The target is a HEAT repeat domain-containing protein from Planctomycetaceae, possibly just one domain of it.

Target sequence: MKLIALCLLTLTLIGCSNSTPAAPEVSPGLTEAQLVPTLQKIAETGKYDDVLQDLTVGLENAGHMQQAVAVQSFQEISDPEDVKKQAAQVLETIKK

Starting binder sequence: QSLEEEIIILIKIFGQLTIEIIRFLKKNKLASKKDLRKILRILQNILVDIVERILEENGIERPPKSVRRALREVASDQSKILKKILQ

Here is the predicted structure of the unmutated complex.
Amino acid sequence: MKLIALCLLTLTLIGCSNSTPAAPEVSPGLTEAQLVPTLQKIAETGKYDDVLQDLTVGLENAGHMQQAVAVQSFQEISDPEDVKKQAAQVLETIKK
Amino acid sequence: QSLEEEIIILIKIFGQLTIEIIRFLKKNKLASKKDLRKILRILQNILVDIVERILEENGIERPPKSVRRALREVASDQSKILKKILQ
Repeated sequence: MKLIALCLLTLTLIGCSNSTPAAPEVSPGLTEAQLVPTLQKIAETGKYDDVLQDLTVGLENAGHMQQAVAVQSFQEISDPEDVKKQAAQVLETIKK
Repeated sequence: QSLEEEIIILIKIFGQLTIEIIRFLKKNKLASKKDLRKILRILQNILVDIVERILEENGIERPPKSVRRALREVASDQSKILKKILQ
């Protein structure tokens, strides 16, 4: 922890982070059984807007934290085909 | 400060450093759009690994809700910022 604390102090001078007030209440998230079908639908359609929050929280609850972070990138992707590819990659990861 | 608060500070600082790296690479034409997306994903995965390892070393198998929220929020903000950088 001592080395990490020193790094944190040094890096604080580089940039300003935007602190946001507490977010509104979040849904309980998708169940573990719902994760695969939901990702399959995104992989087929490229549409995620209605389910992103529920998917994210469901992935967190199932212990797939890296995948919960990865699906945030859907928001920067303009091409639906690239969304389909990433959803398929996430799907393959959570299956094994 | 508690371990949880220290980890949240780490998440925010690492998250901002990641964005500064991406801005630098874009400004100096050192990476393509595809490369910048890949770099962001790699650094995001590294951060999650670091956080989970710190928690595991302290006997915490699963991140607390506040840590999970911080990771999610930083990742979402980074994705929105990357979209603007690549426009």

Nothing here is measured in a lab: every structure and every outcome is a computer prediction.

## Variant 1: Arg37Tyr/Arg41Gly

Where does Arg37Tyr/Arg41Gly land relative to the reference, the best design so far and for now the starting binder? In the binder's second helix, Arg37 packs against target Glu76 and forms a salt bridge with it, while Arg41 hydrogen-bonds to target Gln86.

It is predicted to land far below, with no reliable placement on the target. Losing both arginines may cost polar contacts, and glycine may loosen the helix, but the two mutations cannot be judged separately.

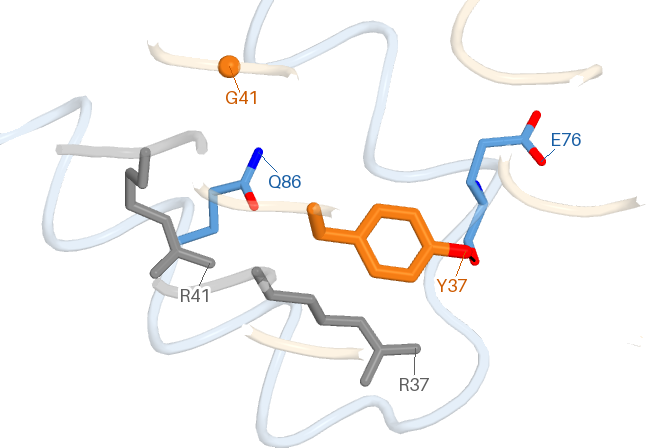
Arg37Tyr/Arg41Gly is shown with target Glu76 and Gln86, with old side chains in gray, new ones in orange and target residues in blue. These views use one predicted model apiece and draw its polar contacts as dashes; the text follows the consensus of the predictions, so the two can differ.

## Variant 2: Glu6Phe/Leu10Ile

Does Glu6Phe/Leu10Ile tend to improve or spoil binding? Both positions lie in the binder's first helix, and neither has a steady target contact.

It is predicted to spoil it. The new side chains make no steady contact either, but the binder shifts and its Arg41 loses the hydrogen bond to target Gln86. Any effect of these positions seems indirect.

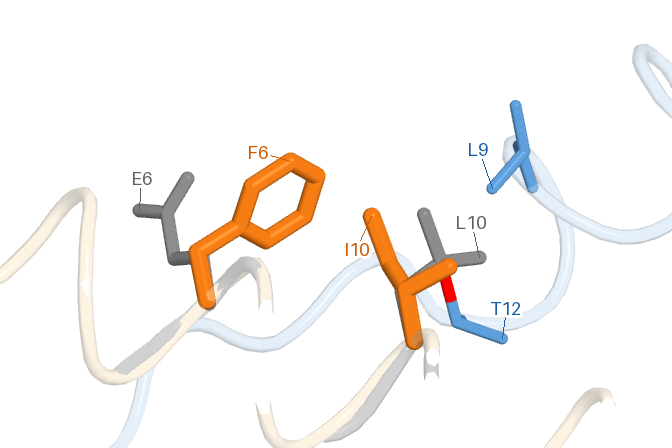
Glu6Phe/Leu10Ile is shown near target Leu9 and Thr12, with the old binder overlaid on the new pose.

## Variant 3: Leu82Gln

Does Leu82Gln favour binding or disfavour it? Leu82, in the binder's third helix, rests against target Glu76.

The prediction strongly disfavours it, and no convincing complex emerges. Although glutamate is charged at its tip, its carbon stem offers a nonpolar surface. Leucine probably covers that stem better than polar glutamine can, and may also help hold the binder's helices together.

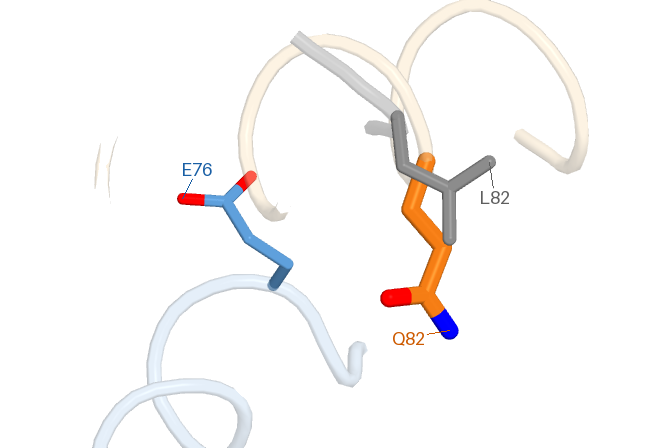
Leu82Gln is shown beside target Glu76.

## Variant 4: Arg37His/Ser76Leu

How does Arg37His/Ser76Leu compare with the reference? Binder Arg37 makes the salt bridge to target Glu76. Binder Ser76, in the third helix, touches target Gln72 and hydrogen-bonds to Gln75.

It is predicted to fall far below, without a dependable pose. Histidine is shorter than arginine and mostly uncharged, while leucine adds bulk and cannot make serine's hydrogen bond. Either change could be responsible.

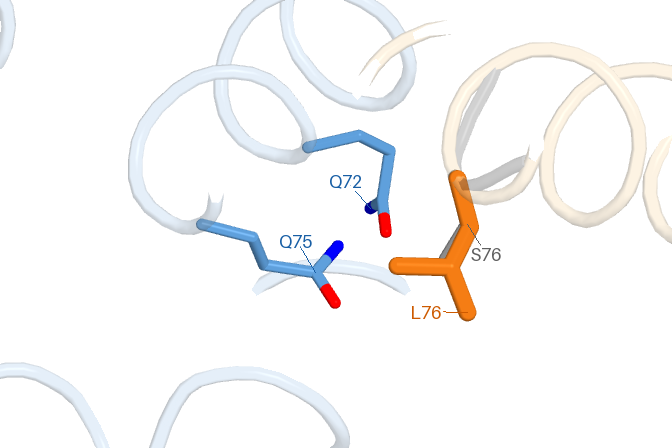
Ser76Leu is shown with target Gln72 and Gln75, with the variant overlaid on the earlier design's pose.

## Variant 5: Ile13Thr/Arg41Leu

Is Ile13Thr/Arg41Leu likely to help or harm binding? Ile13, in the binder's first helix, packs against target Leu8 and Leu11, and binder Arg41 bonds to target Gln86.

It seems to do neither in the prediction, so the reference stays. Thr13 only grazes target Thr12, and Leu41 settles against target Ala70. The old contacts may be dispensable, or the new nonpolar contact may offset their loss.

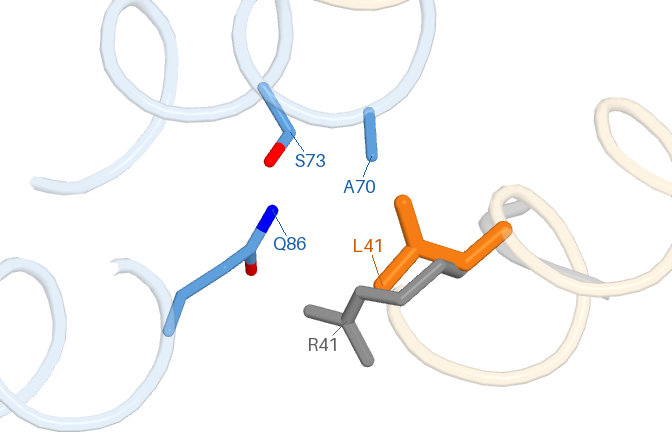
Arg41Leu is shown with target Ala70, Ser73 and Gln86.

## Variant 6: Arg37Ile/Val48Leu

Is binding favoured or disfavoured by Arg37Ile/Val48Leu? Binder Arg37 pairs with target Glu76, and Val48, further along the second helix, nestles against target Met65, Gln66 and Val69.

Predicted binding is heavily disfavoured, and the binder finds no clear position. Isoleucine cannot form a salt bridge, and leucine may overfill valine's space. Every replacement of Arg37 so far accompanies a large loss, though always alongside another mutation.

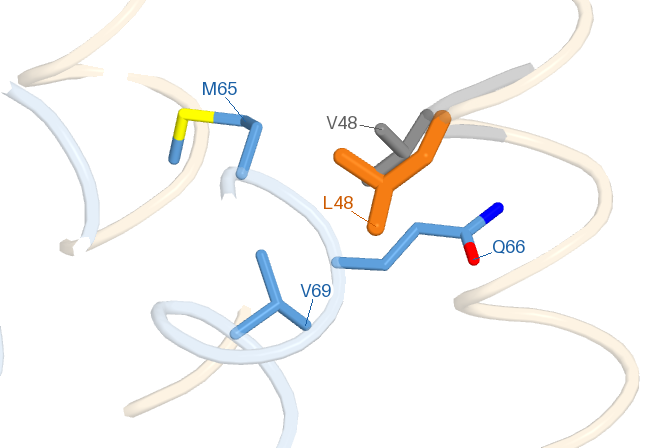
Val48Leu is shown with target Met65, Gln66 and Val69, with the variant placed on the earlier design's pose.

## Variant 7: Ala75Ser

Where does Ala75Ser stand against the reference? Ala75, in the binder's third helix, lies against target Val69 and Gln72.

It is predicted to stand below it. Ser75 keeps both contacts, but binder Leu71 loses target Met65, binder Ser76 stops packing on Gln72, and binder Arg41 loses its bond to Gln86. A hydroxyl beside nonpolar Val69 may unsettle the way this helix sits.

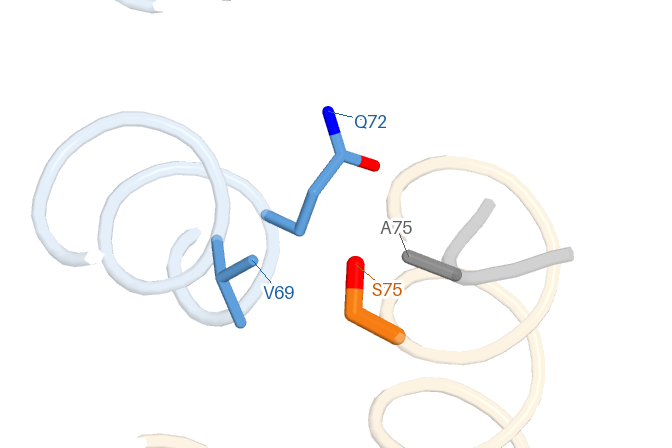
Ala75Ser is shown with target Val69 and Gln72.

## Variant 8: Glu6Arg

Does Glu6Arg tend to strengthen or weaken binding? It reverses the charge at a position in the binder's first helix that has no steady target contact.

It is predicted to strengthen it, and this variant becomes the reference. The binder shifts, but Arg6 has no steady partner either. Added positive charge might suit the target's acidic residues at a distance, though the contacts do not explain the gain.

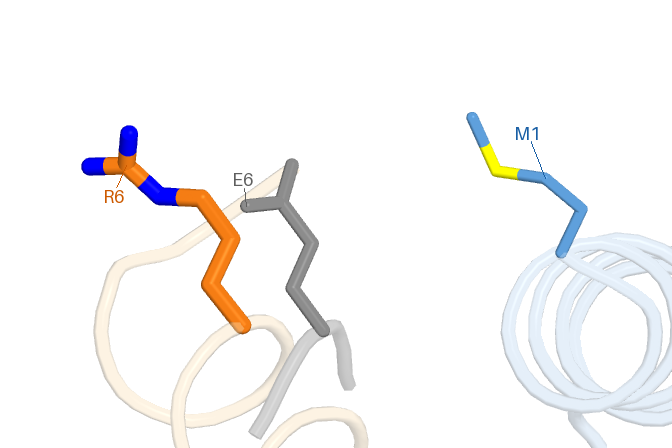
Glu6Arg is shown with target Met1.

## Variant 9: Arg41His/Gln44Leu

Does Arg41His/Gln44Leu work for binding or against it? In the current reference, binder Arg41 touches target Ala70 and hydrogen-bonds to Ser73. Gln44, one turn along the second helix, packs against target Val69.

It is predicted to work strongly against it. His41 only brushes target Ala70, Ser73 and Gln86, while Leu44 keeps the Val69 contact and binder Ser76 gains a hydrogen bond to target Gln72. The looser fit at 41 or the missing amide at 44 could matter, but neither is isolated.

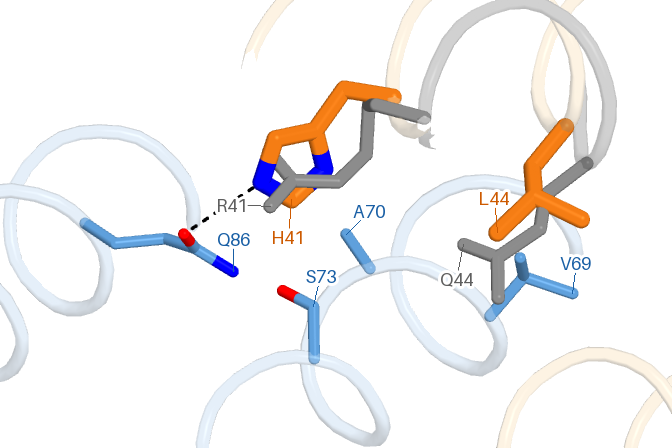
Arg41His/Gln44Leu is shown with target Val69, Ala70, Ser73 and Gln86.

## Variant 10: Phe14Ala/Leu71Phe

Where does Phe14Ala/Leu71Phe land relative to the reference? Phe14, in the binder's first helix, has no steady target contact, and Leu71, in the third, packs against target Met65.

It is predicted to land above, and both mutations carry forward. Ala14 stays clear of the target, while Phe71 reaches both Met65 and Val69. A broad aromatic ring plausibly covers this nonpolar patch more fully, although removing Phe14 may contribute too.

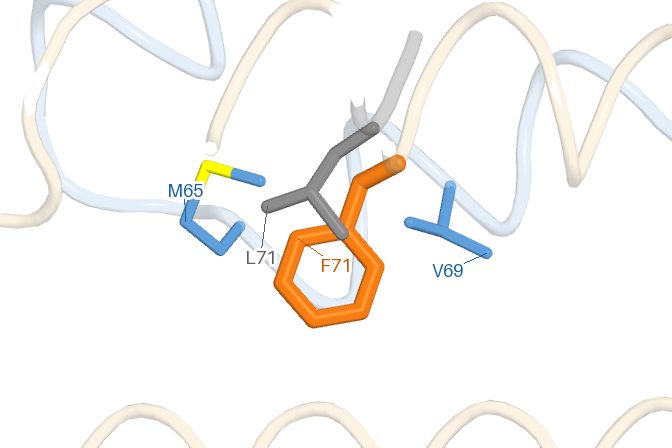
Leu71Phe is shown with target Met65 and Val69.

## Variant 11: Arg41Leu/Gln44Val

Does Arg41Leu/Gln44Val improve or spoil binding? By now binder Arg41 has no steady target contact, while binder Gln44 still rests on target Val69.

It is predicted to spoil it badly, leaving no trustworthy pose. Leu41 is tolerated in variant 5, albeit in a different background, so suspicion falls on Val44. Valine is shorter than glutamine, lacks its polar tip and is less suited to a helix.

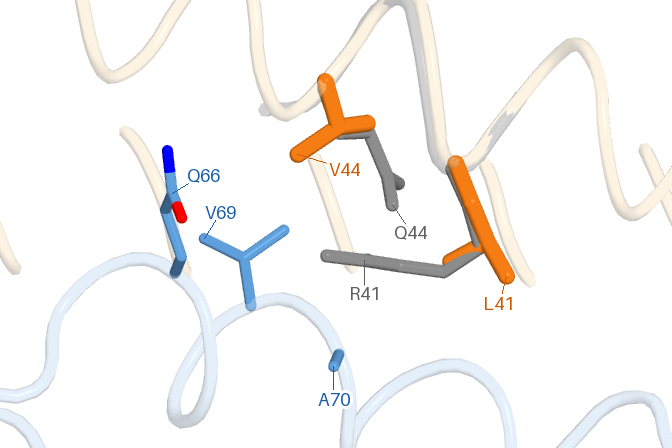
Arg41Leu/Gln44Val is shown with target Gln66, Val69 and Ala70, with the variant overlaid on the earlier design's pose.

## Variant 12: Leu17Glu

Does Leu17Glu favour binding or disfavour it? Leu17 sits in the binder's first helix without a steady target contact.

Neither, the prediction suggests, and the reference is unchanged. Glu17 also finds no lasting partner, which probably explains why so large a change in chemistry matters so little.

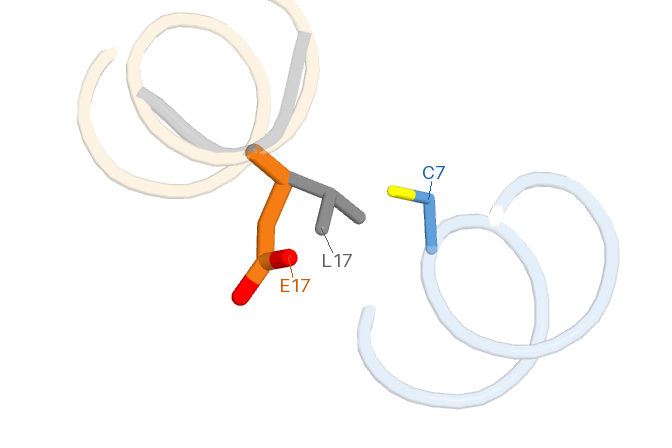
Leu17Glu is shown near target Cys7, with the old binder overlaid on the new pose.

## Variant 13: Phe71Lys

How does Phe71Lys fare against the reference? Binder Phe71 covers target Met65 and Val69.

It is predicted to fare far worse, with no credible docking. Lysine brings a charge and a narrow, flexible chain to a nonpolar patch. Since both leucine and phenylalanine support a modelled complex, this single mutation suggests that position 71 needs a hydrophobic side chain.

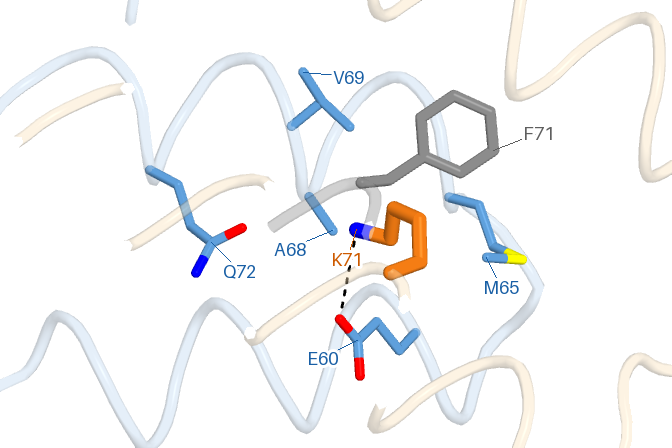
Phe71Lys is shown with target Glu60, Met65, Ala68, Val69 and Gln72.

## Variant 14: Gln44Trp/Leu86Lys

Does Gln44Trp/Leu86Lys tend to help or harm binding? Binder Gln44 packs against target Val69, and Leu86, at the end of the third helix, just skims target Glu76.

It is predicted to do great harm, and the binder's placement becomes uncertain. Tryptophan may be too bulky here, though Lys86 could share the blame. Leucine, valine and tryptophan at 44 all accompany large losses, hinting that glutamine's slim shape or polar tip matters.

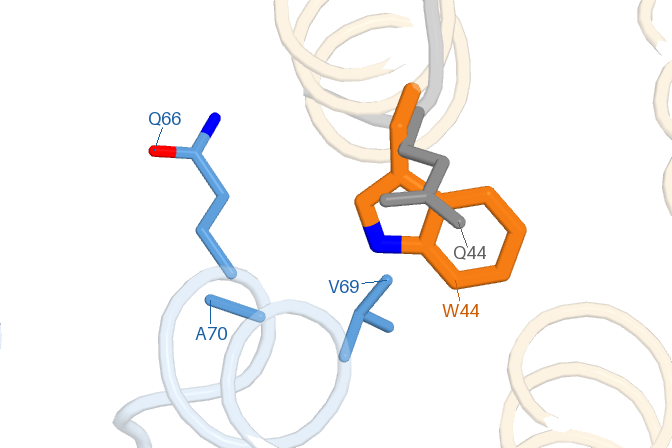
Gln44Trp is shown with target Gln66, Val69 and Ala70, with the variant placed on the earlier design's pose.

## Variant 15: Val48Ala/Pro63Phe

Is Val48Ala/Pro63Phe favourable or unfavourable for binding? Binder Val48 packs against target Met65 and Gln66. Pro63, in the loop before the third helix, makes only glancing contact with Met65.

It is predicted to be very unfavourable, with no well-defined complex. Alanine may leave a gap, and phenylalanine may crowd the loop. Together with variant 6, this suggests a narrow size preference at 48, although neither variant changes that position alone.

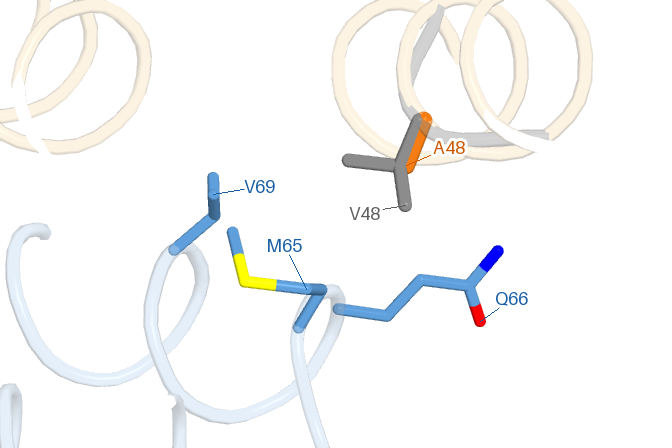
Val48Ala is shown with target Met65, Gln66 and Val69, with the variant overlaid on the earlier design's pose.

## Variant 16: Asn45Lys/Ser66Asn

Where does Asn45Lys/Ser66Asn fall relative to the reference? Asn45, in the binder's second helix, packs against target Gln66 and makes a backbone hydrogen bond with it. Binder Ser66, in the third helix, has no steady contact.

It is predicted to come out above, and becomes the reference. Lys45 keeps both interactions, as suits a bond made through the backbone, and binder Asn66 remains free. Binder Ser79 gains a hydrogen bond to target Glu76, while binder Arg68 loses its bond to Asn61 and binder Ala75 loses Val69. Lysine's greater helix preference may help, but these mixed changes single out neither mutation.

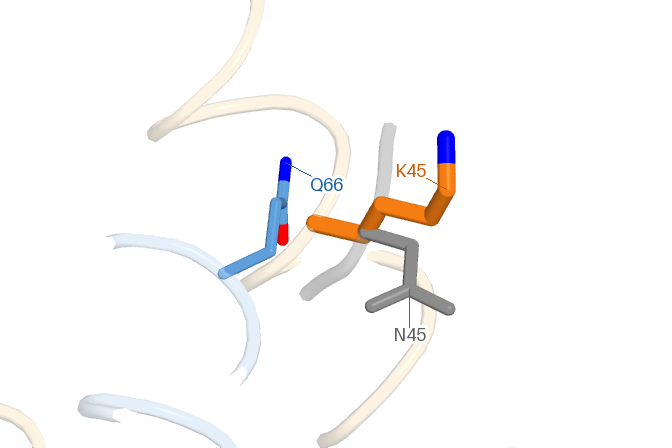
Asn45Lys is shown with target Gln66.

## Variant 17: Arg68Lys/Arg72Lys

Does Arg68Lys/Arg72Lys tend to improve or spoil binding? In the binder's third helix, Arg68 packs against target Glu60 and Met65. Arg72 lies on target Thr56 and Val57 and forms a salt bridge with Glu60.

It is predicted to spoil it severely, and no reliable pose remains. Both charges are retained, so charge alone appears insufficient. Arginine's reach and flat, hydrogen-bonding head probably matter at one or both positions.

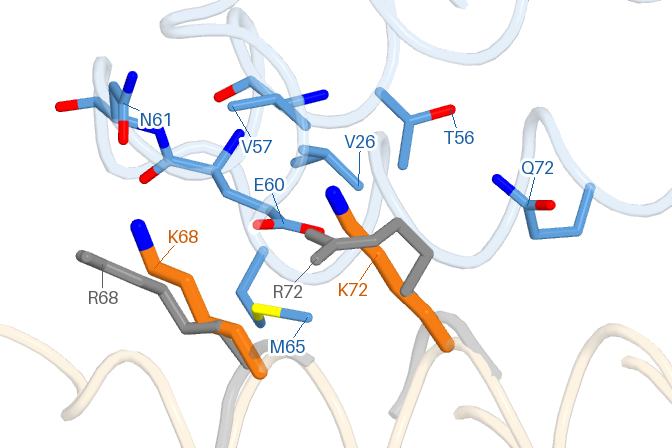
Arg68Lys/Arg72Lys is shown with target Val26, Thr56, Val57, Glu60, Asn61, Met65 and Gln72, with the variant placed on the earlier design's pose.

## Variant 18: Pro63Met/Lys65Gln

Does Pro63Met/Lys65Gln favour binding or disfavour it? In this reference, neither the binder's loop residue Pro63 nor its third-helix Lys65 has a steady target contact.

Neither, it seems from the prediction, so the reference stays. Met63 packs against target Met65, and binder Gln65 makes no steady contact. Binder Arg68 regains its bond to target Asn61 and binder Ala75 regains Val69, but binder Arg62 loses a bond to Glu60's backbone and binder Ser79 loses its bond to Glu76. The gains and losses may cancel.

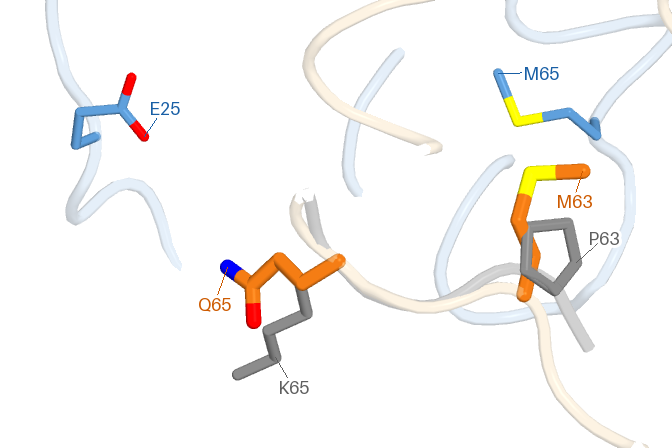
Pro63Met/Lys65Gln is shown with target Glu25 and Met65, with the old binder overlaid on the new pose.

## What this target wants from a binder

The best design is variant 16, carrying Glu6Arg/Phe14Ala/Asn45Lys/Ser66Asn/Leu71Phe. It is predicted to bind far better than the starting design, with a confidently modelled interface.

Final binder sequence: QSLEERIIILIKIAGQLTIEIIRFLKKNKLASKKDLRKILRILQKILVDIVERILEENGIERPPKNVRRAFREVASDQSKILKKILQ

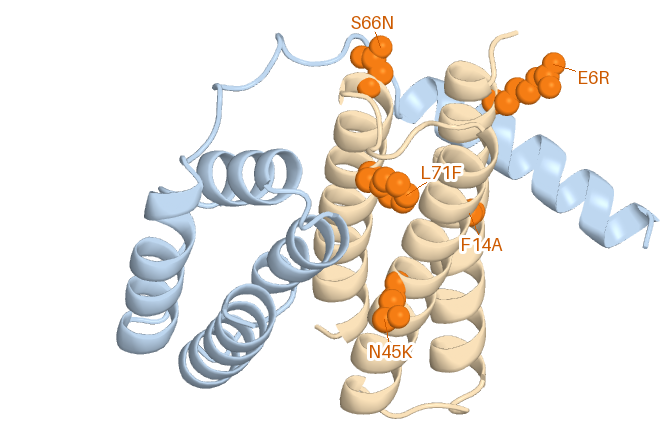
The final complex is shown with the target in pale blue, the binder in pale orange and side chains that differ from the start as orange spheres.

The predictions favour an interface carried by the binder's second and third helices. Around target Met65 and Val69, they favour hydrophobic Phe71 and compact Val48, with glutamine at 44. Nearby, they prefer alanine to serine at 75.

Polar contacts surround this patch. The favoured design sets binder Arg68 and Arg72 against target Glu60, with Arg62 bonding to the backbone of Glu60 and Asn61. Binder Lys45 and Asp49 hold target Gln66, Ser76 bonds to Gln75, and Ser79 bonds to Glu76 and the backbone of Gln72. Binder Leu82 and Lys83 pack against target Glu76. Arg37 also looks worth keeping, though it ends up against target Ile77 without its original salt bridge. Arg6 is favoured despite having no steady contact.

The clearest things to avoid, according to the predictions, are lysine at 71, glutamine at 82 and serine at 75, each of which puts polarity where a nonpolar side chain packs. Resizing Val48, replacing Arg37, Gln44 or Ser76, and exchanging Arg68 and Arg72 for lysines also look risky, though that evidence comes only from paired mutations.